A phenylalanine on a strand near the C-terminus of the target, a PHP domain-containing protein from Bacteroidota, meets side chains from two helices of the starting binder. That binder is a helical minibinder of 89 residues. Every structure and outcome here is computed, and none has been tested by experiment.

Target sequence: MYLNTHTYYSLRYGTIPPEALLQQALSCGVTAMALTDINSTSAQLDIVRFAKKYGIKPVLGVDFRNGAQQQFVMLAQNNNALQQLNKYLSKMLHSNKFIVPERAKYIPETFVIYPFQPSI

Starting design: SRRPERAARNARRMLARFPGPGANSLKIFLAVIAIELGDSELYKAFKGVIEESITIDDAERLLEELVRRGPPRLRPVFEEALEIVRSVR

The predicted pose of the binder on its target:
Amino acid sequence: MYLNTHTYYSLRYGTIPPEALLQQALSCGVTAMALTDINSTSAQLDIVRFAKKYGIKPVLGVDFRNGAQQQFVMLAQNNNALQQLNKYLSKMLHSNKFIVPERAKYIPETFVIYPFQPSI
Amino acid sequence: SRRPERAARNARRMLARFPGPGANSLKIFLAVIAIELGDSELYKAFKGVIEESITIDDAERLLEELVRRGPPRLRPVFEEALEIVRSVR
């Protein structure tokens, strides 16, 4: 089953405008939301601005994928961790071959979220 | 009445309104709850569910154990998380 990490606006698969998603979050009483793009950090500043407009704490990260294959999602607990997370992605993007490993590098104050294994 | 349980209930409502096709939505909502609340016991408990390459059945069993034997003050949060796991099956 293809897993979608779905409180985020993905530039590649952005089907819901960020404001509409944030307005729905407010109607549910949500005060913090994960915003992760696939292999990208380019929308983080815009997403932070929209989240602040609605009083929602943005929890920023990246959805790390090899093509359609999700390897892991990494979420930063604070701005210092986000800087390190963004450097980690940038290093991979600027390498000769963009390959995301199955296991994330350890970065303090991040969550690394692995897809569920299939049931047997 | 408790902030942790309200955060978890609100996350469950959001997931129901935007039912992305994925058990990964569960892990993301649990991670966001832990980050938002900054609660170290909750953080430790959810890391065991989130940062492991496990099945949905394993996650359910871990959450059931947390309901029974985890910090009693967090039981309502673990119960909400358990309902989310069961709903994505």
């Amino acid at each position: 089953m293809y897993l979608n990490t779905h409180t985020y606006y993905s530039l590649r698969y952005g089907t819901i405008p960020p404001e509409a998603l944030l307005q729905q979050a407010l109607s549910c009483g949500v005060t913090a939301m994960a915003l992760t793009d696939i292999n990208s950090t380019s929308a983080q500043l815009d997403i932070v601005r929209f989240a602040k407009k609605y009083g929602i704490k943005p929890v920023l990260g990246v959805d790390f994928r090899n093509g359609a294959q999700q390897q892991f999602v990494m979420l930063a607990q604070n701005n210092n961790a986000l800087q390190q997370l963004n450097k980690y992605l940038s290093k991979m993007l600027h390498s000769n071959k963009f390959i995301v490993p199955e296991r994330a590098k350890y970065i303090p104050e991040t969550f690394v979220i692995y897809p569920f294994q299939p049931s047997i | 009445s408790r902030r942790p349980e309200r955060a978890a209930r609100n996350a469950r409502r959001m997931l129901a309104r935007f039912p992305g096709p994925g058990a990964n939505s569960l892990k993301i909502f649990l991670a966001v709850i832990a980050i938002e609340l900054g609660d170290s016991e909750l953080y430790k408990a959810f890391k065991g569910v989130i940062e492991e390459s496990i099945t949905i059945d394993d996650a359910e069993r871990l959450l059931e154990e947390l309901v029974r034997r985890g910090p009693p003050r967090l039981r309502p949060v673990f119960e909400e998380a358990l309902e989310i796991v069961r709903s994505v099956r």

The phenylalanine is target F111. Binder helix 2 lies across it and the neighbouring strand residues, reaching target F116 in a loop. Helix 3 runs beside F111 to I113, and helix 1 rests near target C28. Each design is compared with the template, meaning the best design so far, and every substitution is in the binder.

A11K, A31H, A34L and I50L together are predicted to weaken binding severely. The complex cannot be modelled with confidence. In the template, binder A31, A34 and I50 all touch target F111, while A11 makes no consistent contact. Larger side chains may crowd the ring, but no single substitution can be blamed.

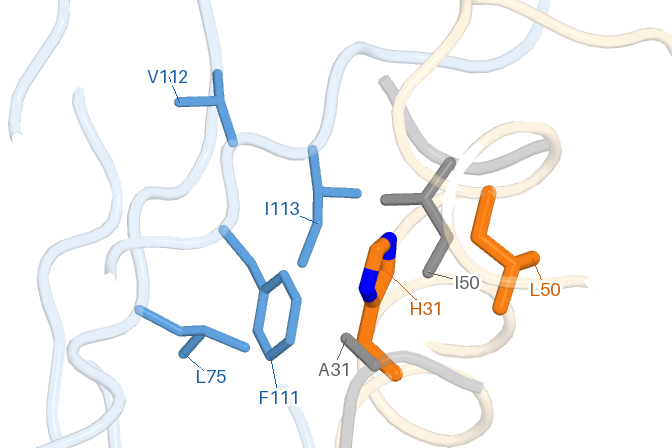
A31H and I50L near target L75, F111, V112 and I113, with old side chains in gray, new ones in orange and target residues in blue. Here and below, any dashes link polar atoms that lie close in one sampled model; some don't hold up in repeat predictions, and the text doesn't count them.

R17K, in helix 1, underperforms in silico. Arginine hydrogen-bonds to target Q24 and lies against C28, whereas lysine keeps only the C28 contact. The charge is unchanged, so the reach and hydrogen-bonding geometry of the guanidinium group probably matter.

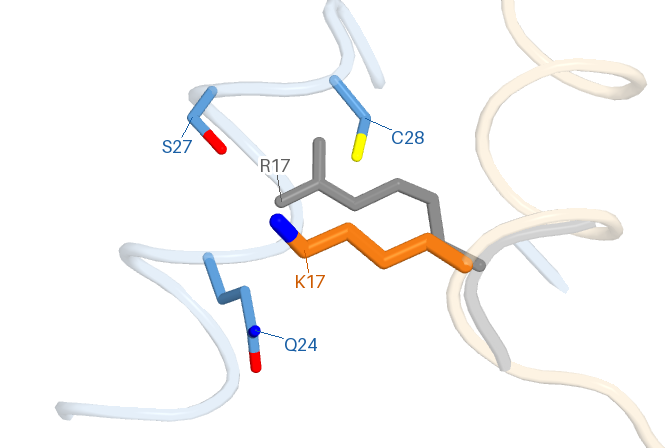
R17K beside target Q24, S27 and C28.

With A11V, I28M and E36K, the design is a poorer predicted binder. Binder M28 keeps isoleucine's contacts with target V73 and I113 and adds N4 and L75, while V11 only grazes target M1. Binder E36 rested on target A32, but lysine merely brushes T31 and K57, where like charges may be unwelcome. Binder V32 also loses target A34.

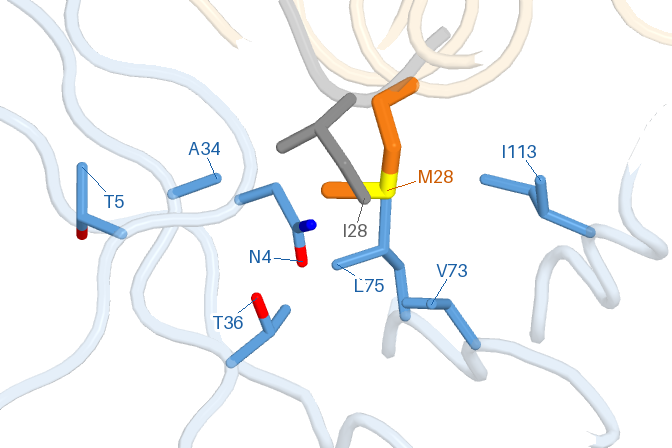
I28M among target N4, V73, L75 and I113.

The combination of M14E, E51S and I54M is predicted to be highly damaging. No reliable complex emerges. In the template, binder M14 covers target A25, C28 and V30, a nonpolar patch that would be expected to suit glutamate poorly. Binder E51 and I54 hydrogen-bond to the backbone of target V112 and Q117, so several anchors are disturbed at once.

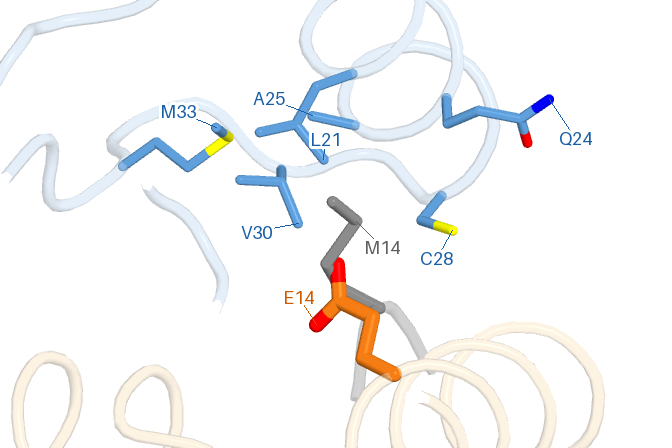
M14E laid onto the template's pose, near target A25, C28 and V30.

E36W, I54F and T55Y give a much poorer predicted binder. Its placement on the target is uncertain. The aromatics replace a glutamate lying against target A32 and two loop residues next to target F116 and Q117. Their bulk may be hard to accommodate, though the individual effects cannot be separated.

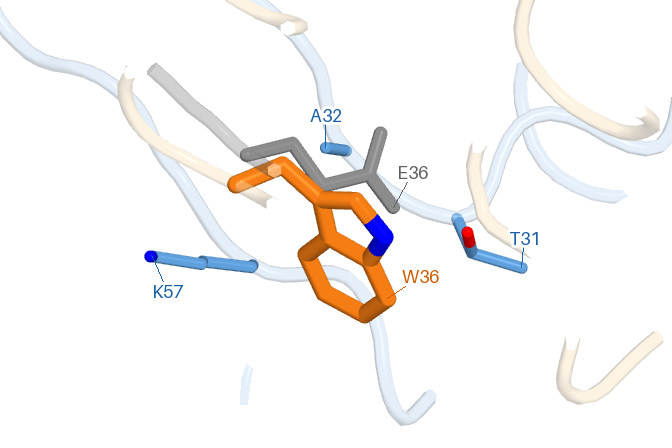
E36W with target T31, A32 and K57.

I28F alone is predicted to weaken binding greatly. The ring keeps the helix 2 contacts with target V73 and I113 and also reaches N4, but the binder settles in a different position. The added contact does not explain the loss; perhaps the ring fits poorly with the rest of this interface.

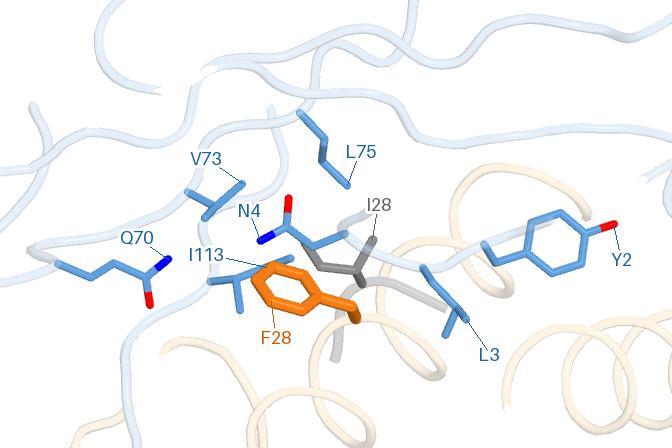
I28F with target N4, Q70, V73, L75 and I113.

I28F returns with N24D and I54R, and this design outperforms the template in silico. The binder is repositioned, with F28 now touching target L3, N4, V73, L75 and I113. Binder D24 gives up asparagine's hydrogen bond to target Q70. In the loop after helix 3, R54 trades isoleucine's contact with target F116 for contact and an added hydrogen bond with Q117, retaining the backbone pairing. The ring's value evidently depends on one or both companions. All three substitutions enter the template.

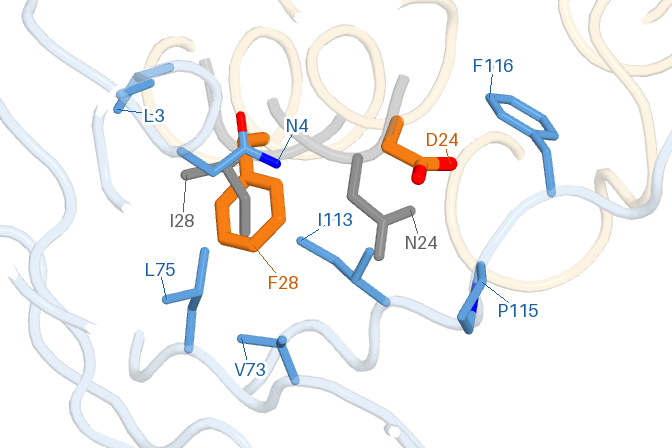
I28F and N24D near target L3, N4, V73, L75, I113, P115 and F116.

The K27E design is predicted to bind more weakly. In helix 2, lysine lays its long chain against target I113 and F116 and hydrogen-bonds to the backbone of Y114. Glutamate retains only I113, and the binder moves. A shorter side chain that cannot donate to a backbone carbonyl seems a poor match here.

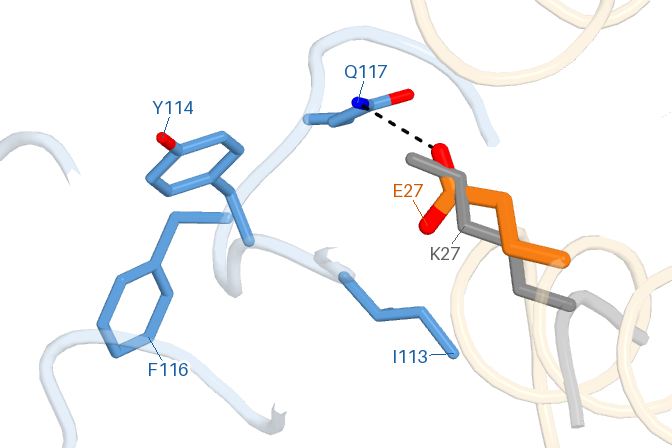
K27E beside target I113, Y114, F116 and Q117.

Y43K, in helix 3, is predicted to be advantageous. Tyrosine lay against target E109 and F111 and hydrogen-bonded to the backbone of E109 and T110, while lysine only skims Q77 and F111. The local contacts therefore do not account for the gain. It may come from the accompanying rearrangement, which returns binder E36 to target A32 and brings binder F28 to target Y9. K43 is carried forward.

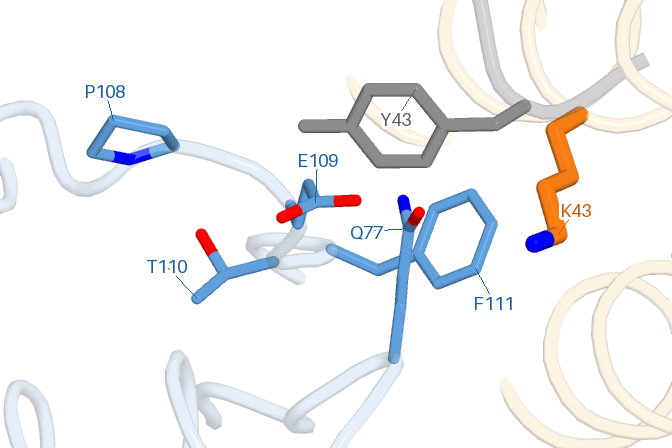
Y43K near target Q77, E109, T110 and F111.

A23G, F29Y, I35M and E36F, all in helix 2, underperform by a wide margin in silico. No bound arrangement is predicted with confidence. In the template, binder I35 spans target V59, Q77 and F111, F29 touches target T7, and E36 touches target A32. Losing the branched isoleucine or the acid could be costly, and glycine may loosen the helix.

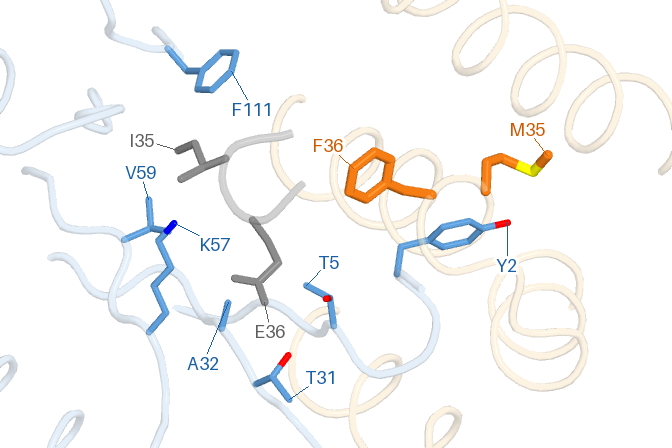
E36F and I35M laid onto the template's pose, near target T31, A32, K57, V59 and F111.

A design with A11N, A23Y and R54F is predicted to bind far more weakly. Binder N11 and Y23 both meet target F116 in an altered pose, but K27 loses it. Binder F54 drops arginine's backbone pairing with target Q117, and binder V32 leaves target A32 and A34. The new contacts around F116 appear to be poor compensation.

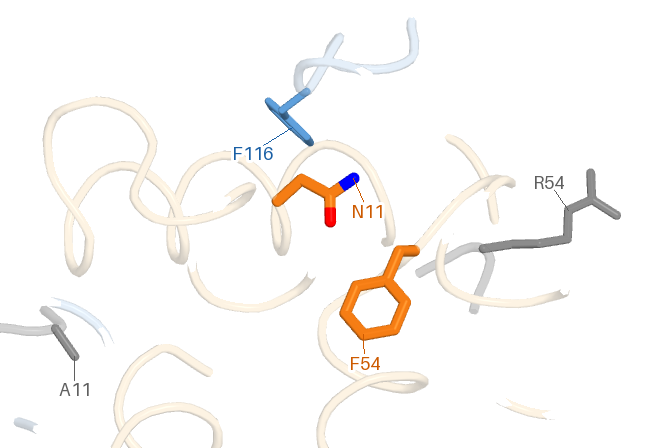
A11N and R54F, with the old binder laid onto the new pose and target F116 drawn.

F18R is predicted to be tolerated, with no real change. The phenylalanine, in the loop after helix 1, touched target Y8 and Y9, whereas arginine has no lasting partner. As the binder readjusts, its F29 reaches target Y8, which may offset the loss. The template keeps F18.

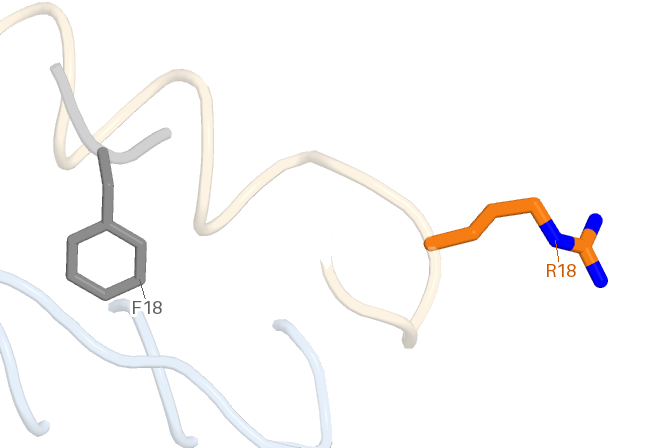
F18R, with the old binder laid onto the new pose and no target residue close enough to draw.

E36Q is predicted to weaken binding sharply. Both side chains rest on target A32, but the binder moves, and its V32 loses target V59 while its F28 loses target Y9. The direct contact offers no explanation. Since the substitution removes a charge and barely alters shape, attraction to nearby target K57 is a plausible factor.

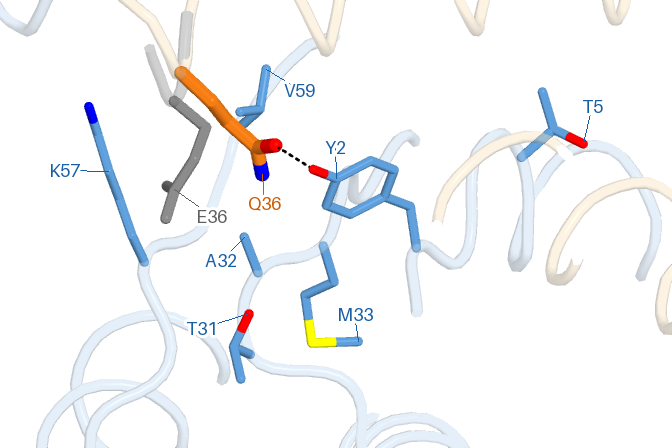
E36Q among target T31, A32, K57 and V59.

E5R, L15F, S25K and L62A produce a better predicted binder. None of the old residues touches the target consistently, and among the new ones only K25 grazes it, at H6. In the adjusted pose, binder R17 regains target C28 and binder A59 regains target F116. The benefit may be indirect, through how the helices sit together, and cannot be assigned to one substitution. All four join the template.

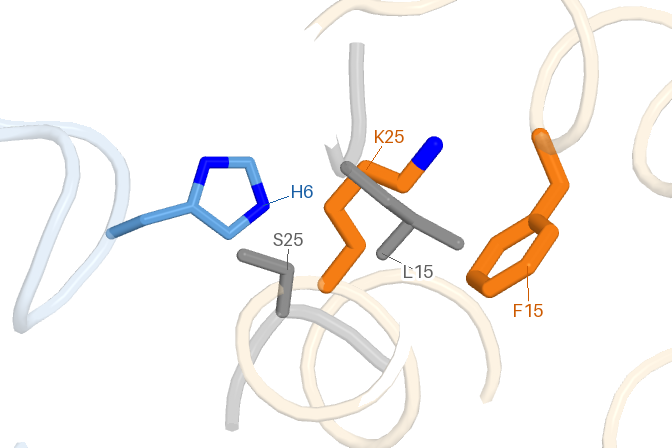
S25K and L15F, with target H6 drawn.

A23F, at the start of helix 2, is predicted to be very damaging. Alanine only brushed target F116, and phenylalanine makes fuller contact with it. However, binder L26 loses F116, and the bonds from binder K27 and R54 to the backbone of target Y114 and Q117 disappear. The ring seems to displace more valuable interactions, in line with the design that carried tyrosine here.

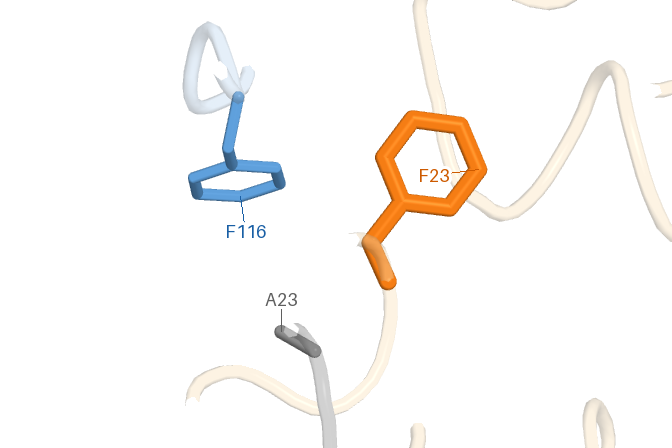
A23F next to target F116.

Combining L26Q, K27E, F28A and K47Q gives a far poorer predicted binder. Binder Q26 retreats from target F116, and E27 loses target I113 and the Y114 bond. Binder A28 only skims L75 and I113, where the ring covered target H6, V73 and I113. In helix 3, Q47 keeps target F111 but not the bond to the T110 backbone. Reduced nonpolar cover and lost hydrogen bonds probably both contribute.

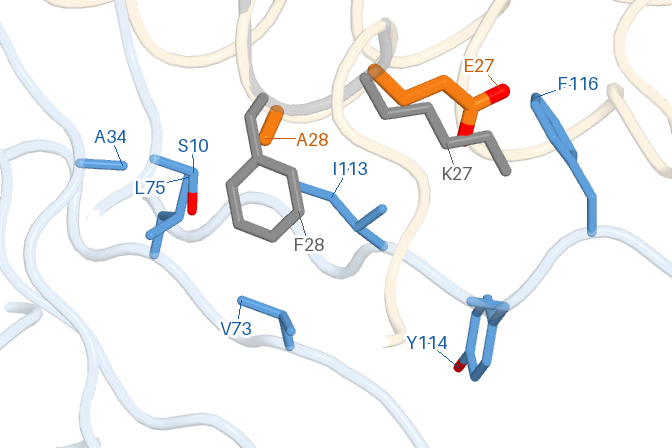
F28A and K27E near target V73, L75, I113, Y114 and F116.

The design carrying K25N, L26Q, V32H and R54F underperforms heavily in silico. Binder valine sat among target A32, A34 and V59. Histidine instead touches V30 and A32 and bonds to the A32 backbone, suggesting that it does not fit the same small nonpolar patch. Binder F54 leaves target Q117 for R103 and Y114, Q26 hardly reaches target F116, and N25 has no regular contact.

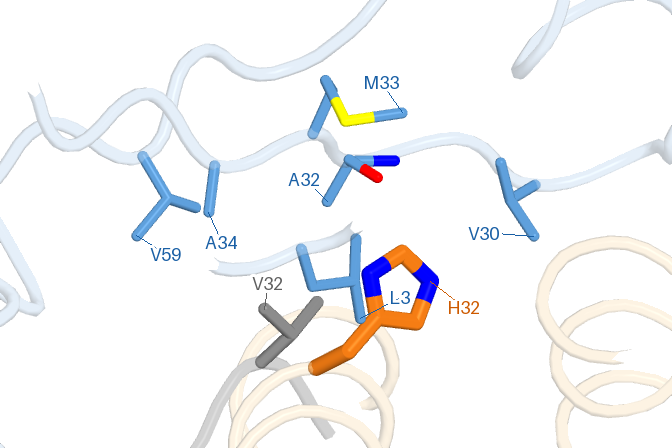
V32H with target V30, A32, A34 and V59.

A31F, in the middle of helix 2, is predicted to weaken binding substantially. Alanine touched only target F111, while the ring also reaches target A34, V59 and L75. The binder is displaced, and its V32 loses target A32, A34 and V59. The larger side chain apparently takes over its neighbour's surface and keeps the helix from seating as before.

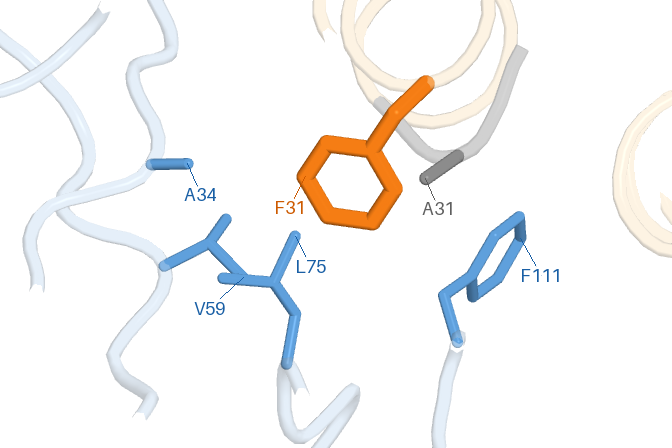
A31F among target A34, V59, L75 and F111.

With F18N, E36A, K43P and K47L, the design is predicted to bind much more weakly. Binder N18 leaves target C28, and A36 cannot make glutamate's hydrogen bond to target T31. Binder P43 loses target F111, while L47 keeps it but forfeits the bond to the T110 backbone. Proline may also distort helix 3.

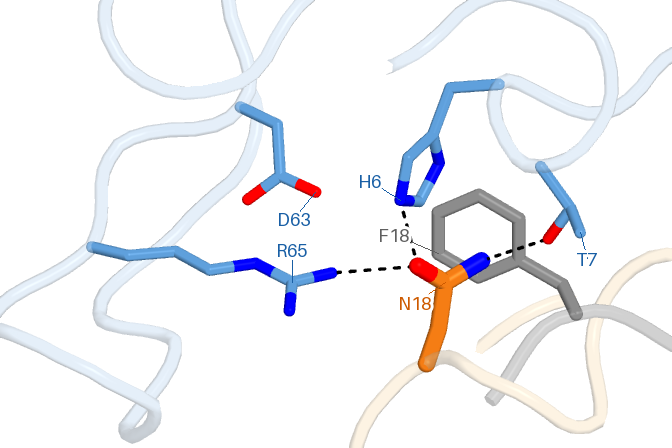
F18N, with the old binder laid onto the new pose, near target H6, T7, D63 and R65.

The best design overall carries E5R, L15F, N24D, S25K, I28F, Y43K, I54R and L62A. It is a far better predicted binder than the starting design, and its interface is modelled with confidence.

Final design: SRRPRRAARNARRMFARFPGPGADKLKFFLAVIAIELGDSELKKAFKGVIEESRTIDDAERALEELVRRGPPRLRPVFEEALEIVRSVR

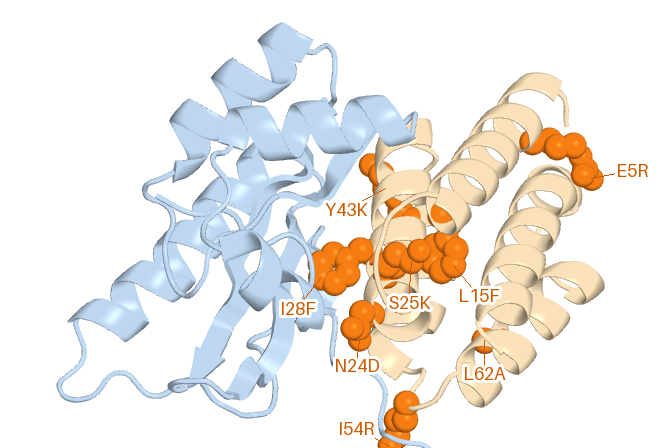
The final complex, with the target in pale blue, the binder in pale orange and side chains that differ from the start as orange spheres.

The predictions favor a helix lying close against the target's nonpolar strands. Small binder residues, A31 and A34, face target F111, and branched V32 and I35 cover the area around target V59. Binder I50 touches target F111 and I113, and L26, I56 and A59 surround target F116. Binder F28 covers target V73 and I113, but the ring is favored only in the company of other substitutions.

Around this core, the predictions favor long polar side chains. Binder K27, K47 and E51 bond to the backbone of target Y114, T110 and V112, while R54 pairs with target Q117 through its own backbone. Binder R17 bonds near the end of the target helix at C28, beside the nonpolar contact of binder M14, and binder E36 bonds to target T31. Single substitutions support arginine at 17, lysine at 27 and glutamate at 36, and favor lysine over tyrosine at 43. Position 18 appears more permissive.

The predictions disfavor aromatic bulk at binder positions 23 and 31, an acid at 27 and removal of the charge at 36. On this target, an added contact is not expected to help if it pushes the binder off the strands or breaks its bonds to the target backbone.